# Mutating a nanobody against a LytTR family regulator

The target is a LytTR family transcriptional regulator from Spirosoma.

Target sequence: MQARPGAGVRHQIEPDSVIAVTADGNYSYIHLINGERLYVSRTLSWFTQRWPELLRIHKHALINPGFINQYQLKMGKRPIGHVVMKTNLRLEVSRRRIREVETFLGQQS

Starting nanobody, numbered sequentially rather than by an antibody scheme: QLQLVESGGGLVQAGGSMRLSCAASRNIVNYFMGWHRQAPGKQRELVAKILRGFIFYADSVKGRFTISRDNTKNTVYLQMNSLKVEDTAVYYCAAQLSPRAPVYWGQGTQVTVSS

In silico complex, binder last:
């Protein structure tokens, strides 16, 4: 048994199907639009290089902004914010990134 | 390199309608596409943005302007209704993949709304 299979399963994850990637230590969950979740041995940094369309909102979270259902970002002395994805996944926006995220998505009144 | 070419601008009377088009040189499905405008003596301002089902409008155009896209034609549209003299500006198409990626701009198309 010396034949090697071709390129691995990871070729088959299209970014169009990914709503978010969340960190779990040295592993990540890939959240898919169909509600499924894949567990992989890659860090968020690897995904930012592979899928540059993903938006980093927290040290533990990347999202696909095309699948945002709603978001709220409160600026000020103690900024706080979150996004809710179309699968109802709710993710916090870190204080460090909240201004960048608001600028990218557009300020809502 | 992503190239953007706007068309559809011109002269229109107040209360009228106009549709702008922005043709992209390649696939735009993953780009945050938008329209900005710059009136004489003013800073460029965001008008509308679209990525898949996510849409943003500036307050000044809500209810009057509609952004849409046709990914099979790599084209983004801005339907402008109930135009006001204050809408007079050069309108620019923009594309950006992520917050830290470069923004690609078109050359602009003039929209002039006369009373």
């Amino acid at each position: 048994m010396q034949a090697r299979p071709g390129a691995g399963v990871r070729h088959q994850i299209e970014p169009d199907s990914v709503i978010a990637v969340t960190a779990d230590g040295n592993y990540s969950y890939i959240h898919l639009i169909n509600g499924e979740r894949l567990y992989v041995s890659r860090t968020l940094s690897w995904f930012t290089q592979r899928w540059p369309e993903l938006l980093r909102i927290h040290k533990h979270a990347l999202i696909n902004p095309g699948f945002i259902n709603q978001y709220q970002l409160k600026m000020g002395k103690r900024p706080i914010g979150h996004v809710v994805m179309k699968t109802n996944l709710r993710l916090e926006v870190s204080r460090r990134r909240i201004r960048e995220v608001e600028t990218f998505l557009g300020q809502q009144s | 390199q992503l190239q953007l070419v706007e068309s559809g601008g011109g002269l229109v009377q107040a209360g009228g309608s106009m549709r702008l088009s922005c043709a992209a040189s390649r696939n735009i499905v993953n780009y945050f596409m938008g329209w900005h405008r710059q009136a004489p003596g003013k800073q460029r301002e965001l008008v509308a943005k679209i990525l898949r089902g996510f849409i943003f409008y500036a307050d000044s155009v809500k209810g009057r302007f509609t952004i849409s896209r046709d990914n099979t034609k790599n084209t983004v549209y801005l339907q402008m209704n109930s135009l006001k003299v204050e809408d007079t500006a050069v309108y620019y198409c923009a594309a950006q993949l992520s917050p830290r990626a470069p923004v690609y701009w078109g050359q602009g198309t003039q929209v002039t709304v006369s009373s």

All structures here are computer models, and every effect on binding is predicted from them rather than measured.

## The hydrophobic patch at target Phe104

With F32M + S98G, the predicted affinity of the binder for the target rises. In the binder's CDR1, Phe32 lies against target Phe104 and Leu105, whereas the slimmer Met32 meets only Phe104. In CDR3, Gly98 merely grazes the target, as serine did. Binder Lys49 also gains a hydrogen bond to the backbone of target Thr103, so less bulk may let the loops settle better, though neither mutation can be credited alone. This mutant becomes the parent sequence.

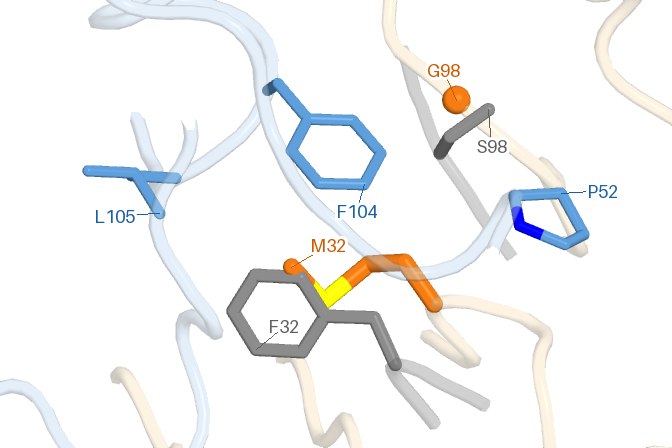
F32M + S98G beside target Pro52, Phe104 and Leu105, with old side chains in gray, new ones in orange and target residues in blue. These views use one predicted model apiece and draw its polar contacts as dashes; only those that persist from model to model count as bonds in the text.

The M32F + L51F mutant is predicted to bind the target far worse. In the parent sequence, binder Met32 and Leu51 both rest on target Phe104, and Leu51 also touches target Pro65. Two aromatic rings may crowd this shared surface, but the mutant cannot be placed reliably, so its contacts are unknown. The parent sequence is kept.

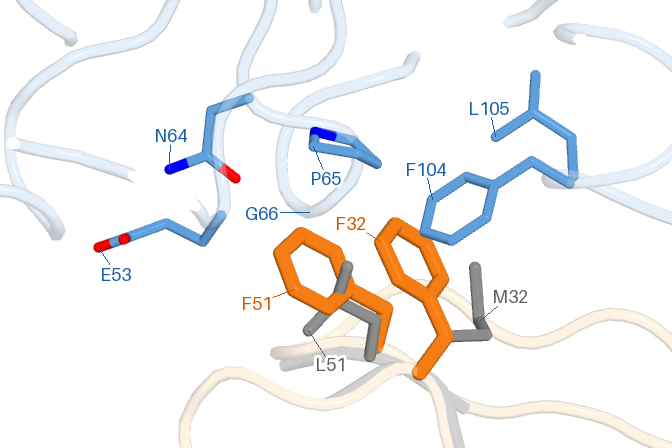
M32F + L51F laid onto the parent's pose, near target Pro65, Gly66, Phe104 and Leu105.

## CDR1 and the CDR2 contact surface

When N30R + F56S is introduced into the parent sequence, predicted binding is improved. Binder Asn30 only leans on target Glu53, while the longer, positively charged Arg30 forms a salt bridge with it. Binder Ser56 gives up the packing of phenylalanine against target Gly106 and Gln107. The new charge pair plausibly outweighs that loss, and both mutations are carried forward.

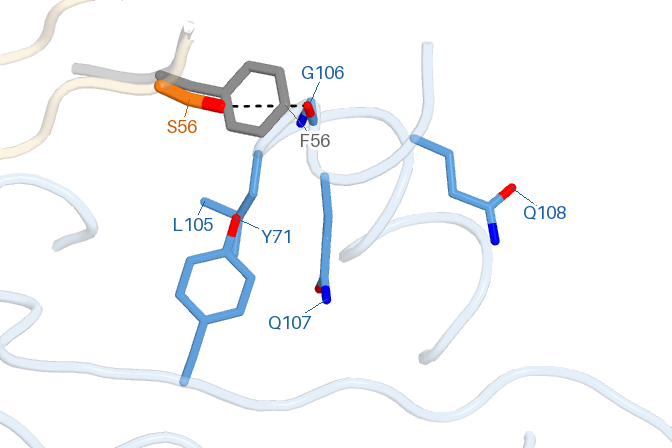
F56S beside target Leu105, Gly106, Gln107 and Gln108.

With M32F + F54L, predicted affinity falls sharply. Binder Phe32 adds a contact with target Pro65, but binder Leu54, while still touching target Ile68 and Tyr71, no longer reaches Leu105. The salt bridge from binder Arg100 to target Glu100 also disappears. Leucine may be too small to span this hydrophobic patch, although Phe32 could share the blame. Neither mutation is retained.

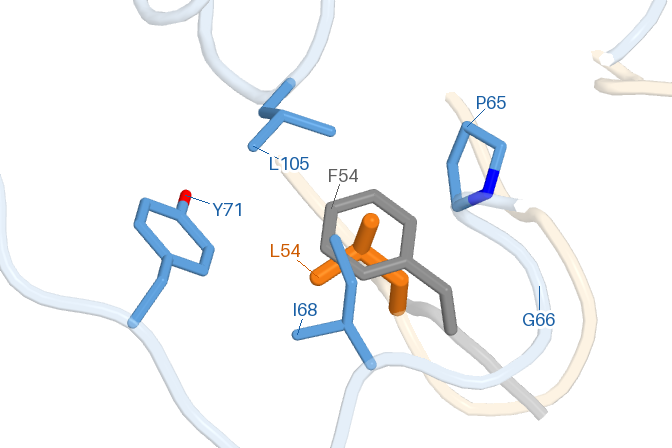
F54L among target Ile68, Tyr71 and Leu105.

The K49W + G53Y mutant is expected to bind far worse and is set aside. Binder Lys49 donates hydrogen bonds to the backbone of target Thr103 and Phe104; Trp49 bonds to that of Leu105 instead. Binder Tyr53 gains a backbone hydrogen bond with target Gly66 and lies against Phe67 and Lys86, where glycine made little contact. Yet binder Phe54 loses target Leu105, and binder Gln96 loses target Phe104, suggesting that the added bulk disturbs neighboring contacts.

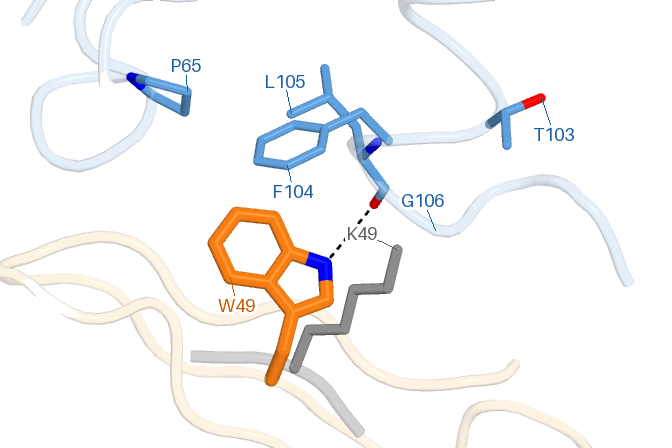
K49W beside target Thr103, Phe104, Leu105 and Gly106.

## CDR3 and the helix bearing target Glu100

When R30N + P99W is introduced, modelled binding is weakened. Binder Asn30 cannot keep the salt bridge to target Glu53. Binder Trp99 still meets target Glu100 and Phe104 but trades proline's contact with Leu55 for Thr103, and binder Arg100 loses its salt bridge too. The lost charge pairing is a likely cause, and the parent sequence stands.

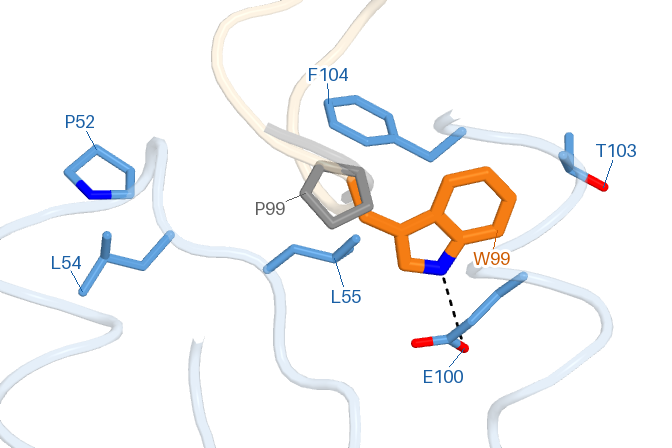
P99W near target Leu55, Glu100, Thr103 and Phe104.

With G98F + R100K, computed affinity falls steeply, and no dependable complex emerges. Binder Gly98 sits close to target Pro52, Glu53 and Phe104, where a ring may not fit. Lysine keeps the charge of binder Arg100 but might pair less well with target Glu100. Both explanations are conjecture, and both mutations are dropped.

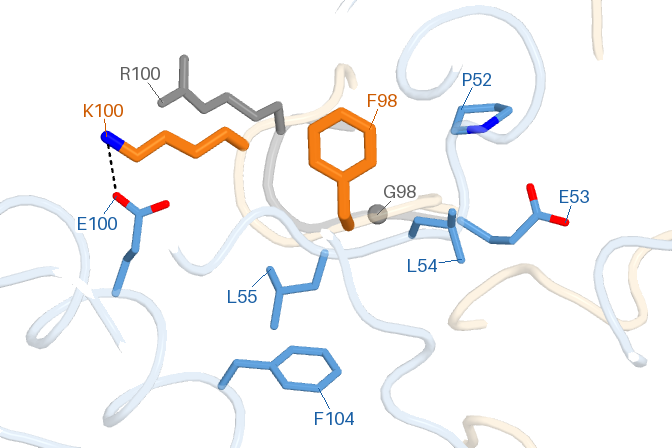
G98F + R100K near target Pro52, Glu53, Glu100 and Phe104.

## CDR2 and its neighbors around target Pro65 and Gly66

The L51H + L97V mutant is predicted to bind far worse and is discarded. In the parent sequence, binder Leu51 covers target Pro65 and Gly66, and binder Leu97 covers target Pro52 and Glu53. Histidine is more polar and valine shorter, so either could spoil the fit, but there is no trustworthy bound model to show how.

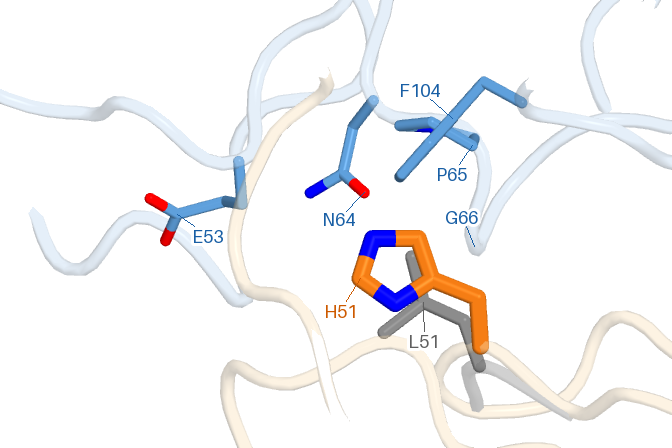
L51H laid onto the parent's pose, near target Pro65, Gly66 and Phe104.

When R52G + S56Y is introduced, predicted binding is greatly weakened. Binder Arg52 forms a salt bridge with target Asp16 and lies along Gly66 and Phe67; glycine keeps none of this. Binder Tyr56 reaches target Gly106 and Gln108, but the whole nanobody shifts, and its Phe54 leaves target Leu105. Arg52 may therefore help fix the binder's orientation. The parent sequence is unchanged.

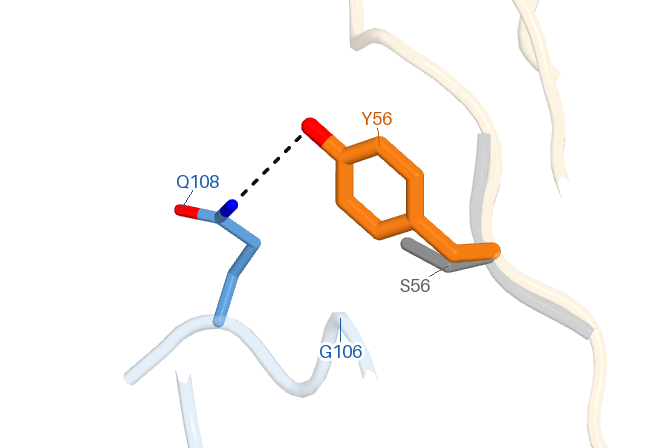
S56Y beside target Gly106 and Gln108, with the parent laid onto the mutant's pose.

With L51T + G98T, expected affinity drops far below that of the parent sequence, which is kept. The mutant's placement is too uncertain for contacts to be read. Threonine plausibly offers target Pro65 less nonpolar surface than binder Leu51 does, and in place of binder Gly98 it adds bulk and restricts the backbone.

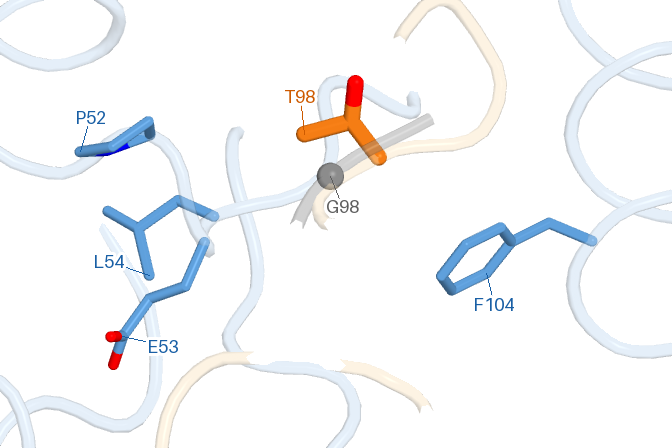
G98T near target Pro52, Glu53, Leu54 and Phe104.

The R30K + K49L mutant binds far worse in the prediction, with no reliable position on the target. Binder Lys30 could in principle still pair with target Glu53, but the side chain of binder Leu49 cannot hydrogen-bond to the backbone of target Thr103 and Phe104. That makes K49L the likelier cause on chemical grounds. Neither mutation is kept.

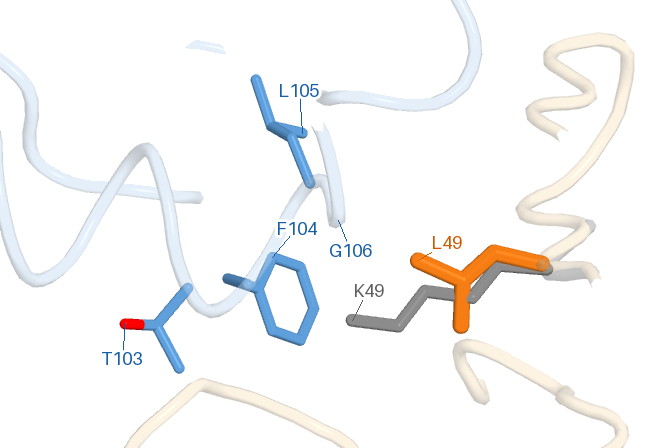
K49L laid onto the parent's pose, beside target Thr103, Phe104, Leu105 and Gly106.

When L51I + G98T is introduced, computed binding is severely weakened, and again no credible complex results. Isoleucine preserves the hydrophobicity of binder Leu51, so polarity there cannot explain this loss. Branching near the backbone at position 51, the replacement of binder Gly98, or both may be responsible. The parent sequence stays.

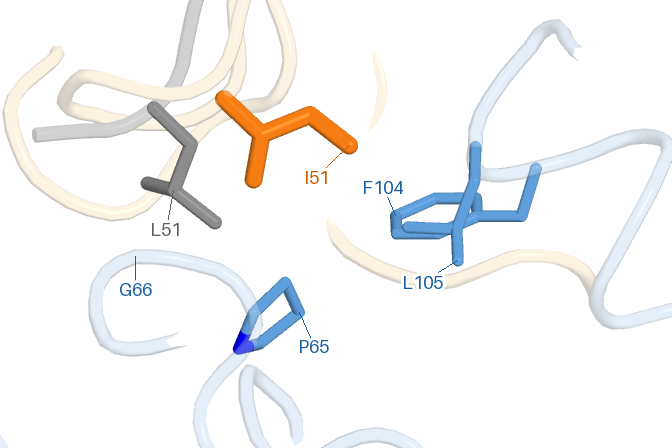
L51I near target Pro65, Gly66, Phe104 and Leu105.

## The target's C-terminal segment

With S56F + A101T, predicted affinity rises substantially. Binder Ser56 only brushes the target, whereas the restored Phe56 lies against target Gly106 and Gln107. Glycine leaves its backbone exposed, offering a surface that suits a flat ring. Binder Thr101 lightly touches target Pro52, where alanine had no lasting contact, and binder Arg100 adds packing against target Glu100. The ring seems the larger contributor, though it is not tested alone. Both mutations enter the parent sequence.

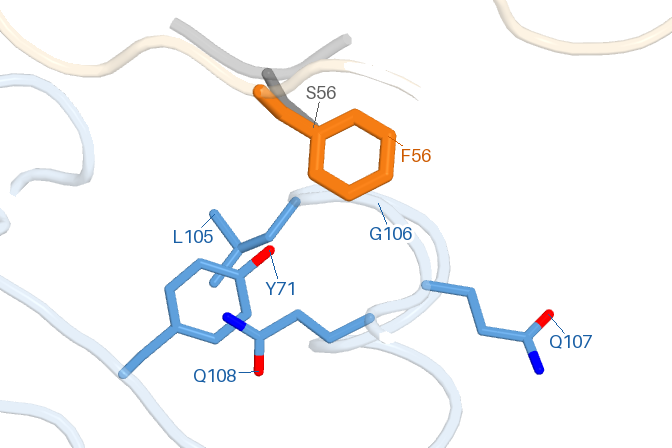
S56F beside target Leu105, Gly106, Gln107 and Gln108.

The R52M + F56Y mutant is predicted to bind much worse and is not retained. Uncharged binder Met52 touches target Gly66 and Lys86 but forfeits the salt bridge to Asp16. Binder Tyr56 keeps target Gln107 and loses Gly106. The nanobody shifts, as with R52G + S56Y, but both mutants remove Arg52 and install Tyr56, so either change could drive the movement.

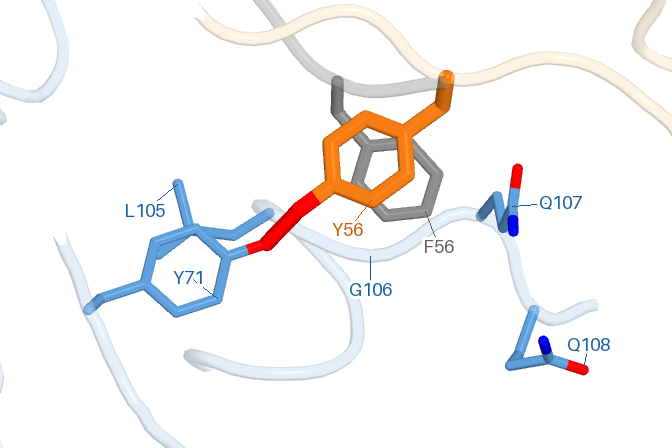
F56Y beside target Leu105, Gly106, Gln107 and Gln108.

## The target loops at Pro52 and Gly66

When Q96M + L97H is introduced, modelled binding is weakened. Binder Met96 touches target Phe104 as glutamine did, while binder His97 keeps target Pro52 but loses Glu53. Binder Lys49 also loses its bond to target Thr103, and binder Pro99 and Arg100 lose packing against target Glu100. The cost may come from this wider loosening, and the parent sequence is kept.

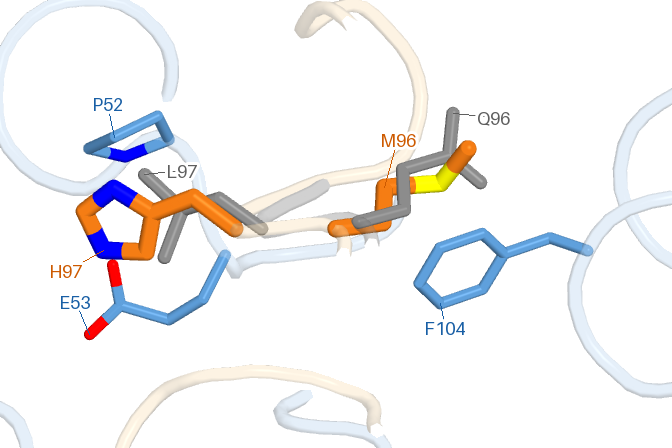
Q96M + L97H near target Pro52, Glu53 and Phe104.

With R52Y + F56M, predicted affinity falls sharply, and the pair is rejected. Binder Tyr52 still touches target Asp16, Gly66 and Phe67, and binder Met56 still touches target Gly106 and Gln107. However, the salt bridge to Asp16 is gone, as is the hydrogen bond from binder Asp59 to target Ser109. Touching the same residues apparently does not replace the charge, the ring, or both.

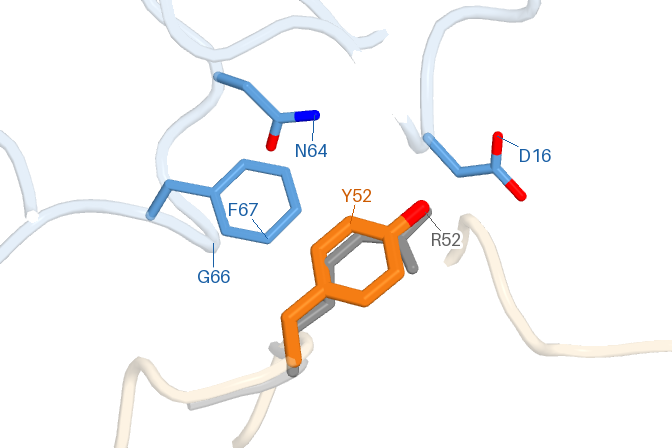
R52Y beside target Asp16, Asn64, Gly66 and Phe67.

The L51T + G53T mutant is expected to bind far worse and is not adopted. Binder Thr53 gains a hydrogen bond to the backbone of target Ile68, but binder Thr51 scarcely reaches target Pro65 and loses Gly66. The bonds from binder Lys49 to target Thr103 and from binder Asp59 to target Ser109 also break. The local gain seems too small to repay these losses.

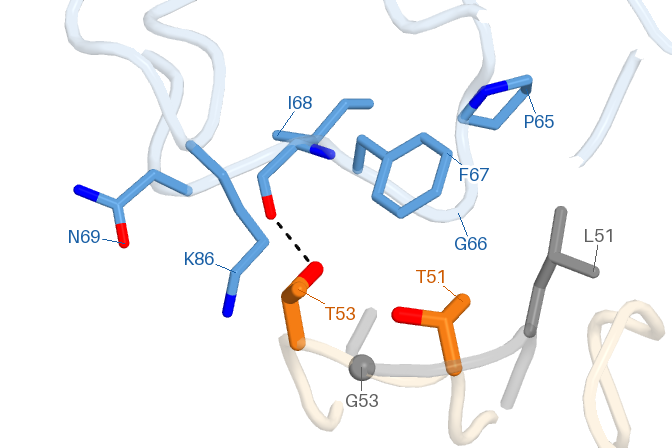
L51T + G53T near target Pro65, Gly66, Ile68 and Lys86.

## The interface as a whole

The best design carries N30R + F32M + S98G + A101T, with Phe56 as in the starting nanobody. It is predicted to bind far better than the start, and its interface is modelled with confidence.

Final sequence: QLQLVESGGGLVQAGGSMRLSCAASRNIVRYMMGWHRQAPGKQRELVAKILRGFIFYADSVKGRFTISRDNTKNTVYLQMNSLKVEDTAVYYCAAQLGPRTPVYWGQGTQVTVSS

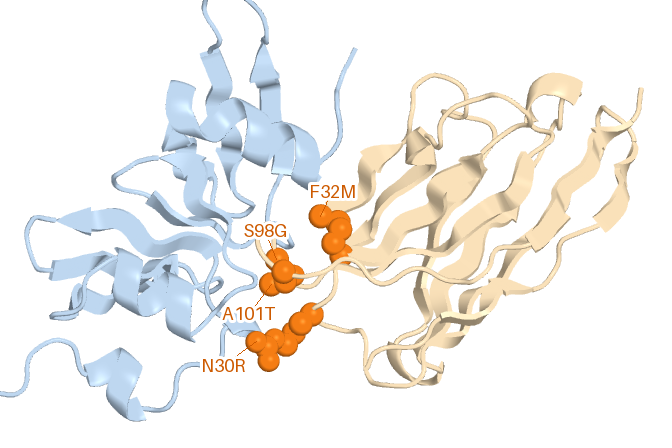
The final complex, with the target in pale blue, the binder in pale orange and side chains that differ from the start as orange spheres.

The predictions favor a binder with a closely fitted nonpolar center: flexible Met32 on target Phe104, Leu51 on target Pro65 and Gly66, aromatic Phe54 across target Ile68, Tyr71 and Leu105, and Phe56 along target Gly106 and Gln107. In CDR3, they favor Leu97 against target Pro52 and Glu53, small Gly98, and compact Pro99 against target Leu55 and Phe104.

Around this center, they favor positive side chains with specific partners. Binder Arg30, Arg52 and Arg100 pair with target Glu53, Asp16 and Glu100 respectively, while binder Lys49 bonds to the target backbone at the end of a helix. Framework Asp59 adds a hydrogen bond to target Ser109.

Because the mutations come in pairs, each single-position preference is an inference. Taken together, the predictions argue against removing the binder's positive charges, enlarging its Met32, Gly53 or Gly98, replacing Leu51, or shrinking Phe54. They favor added contact only where the existing salt bridges, backbone hydrogen bonds and hydrophobic packing largely survive.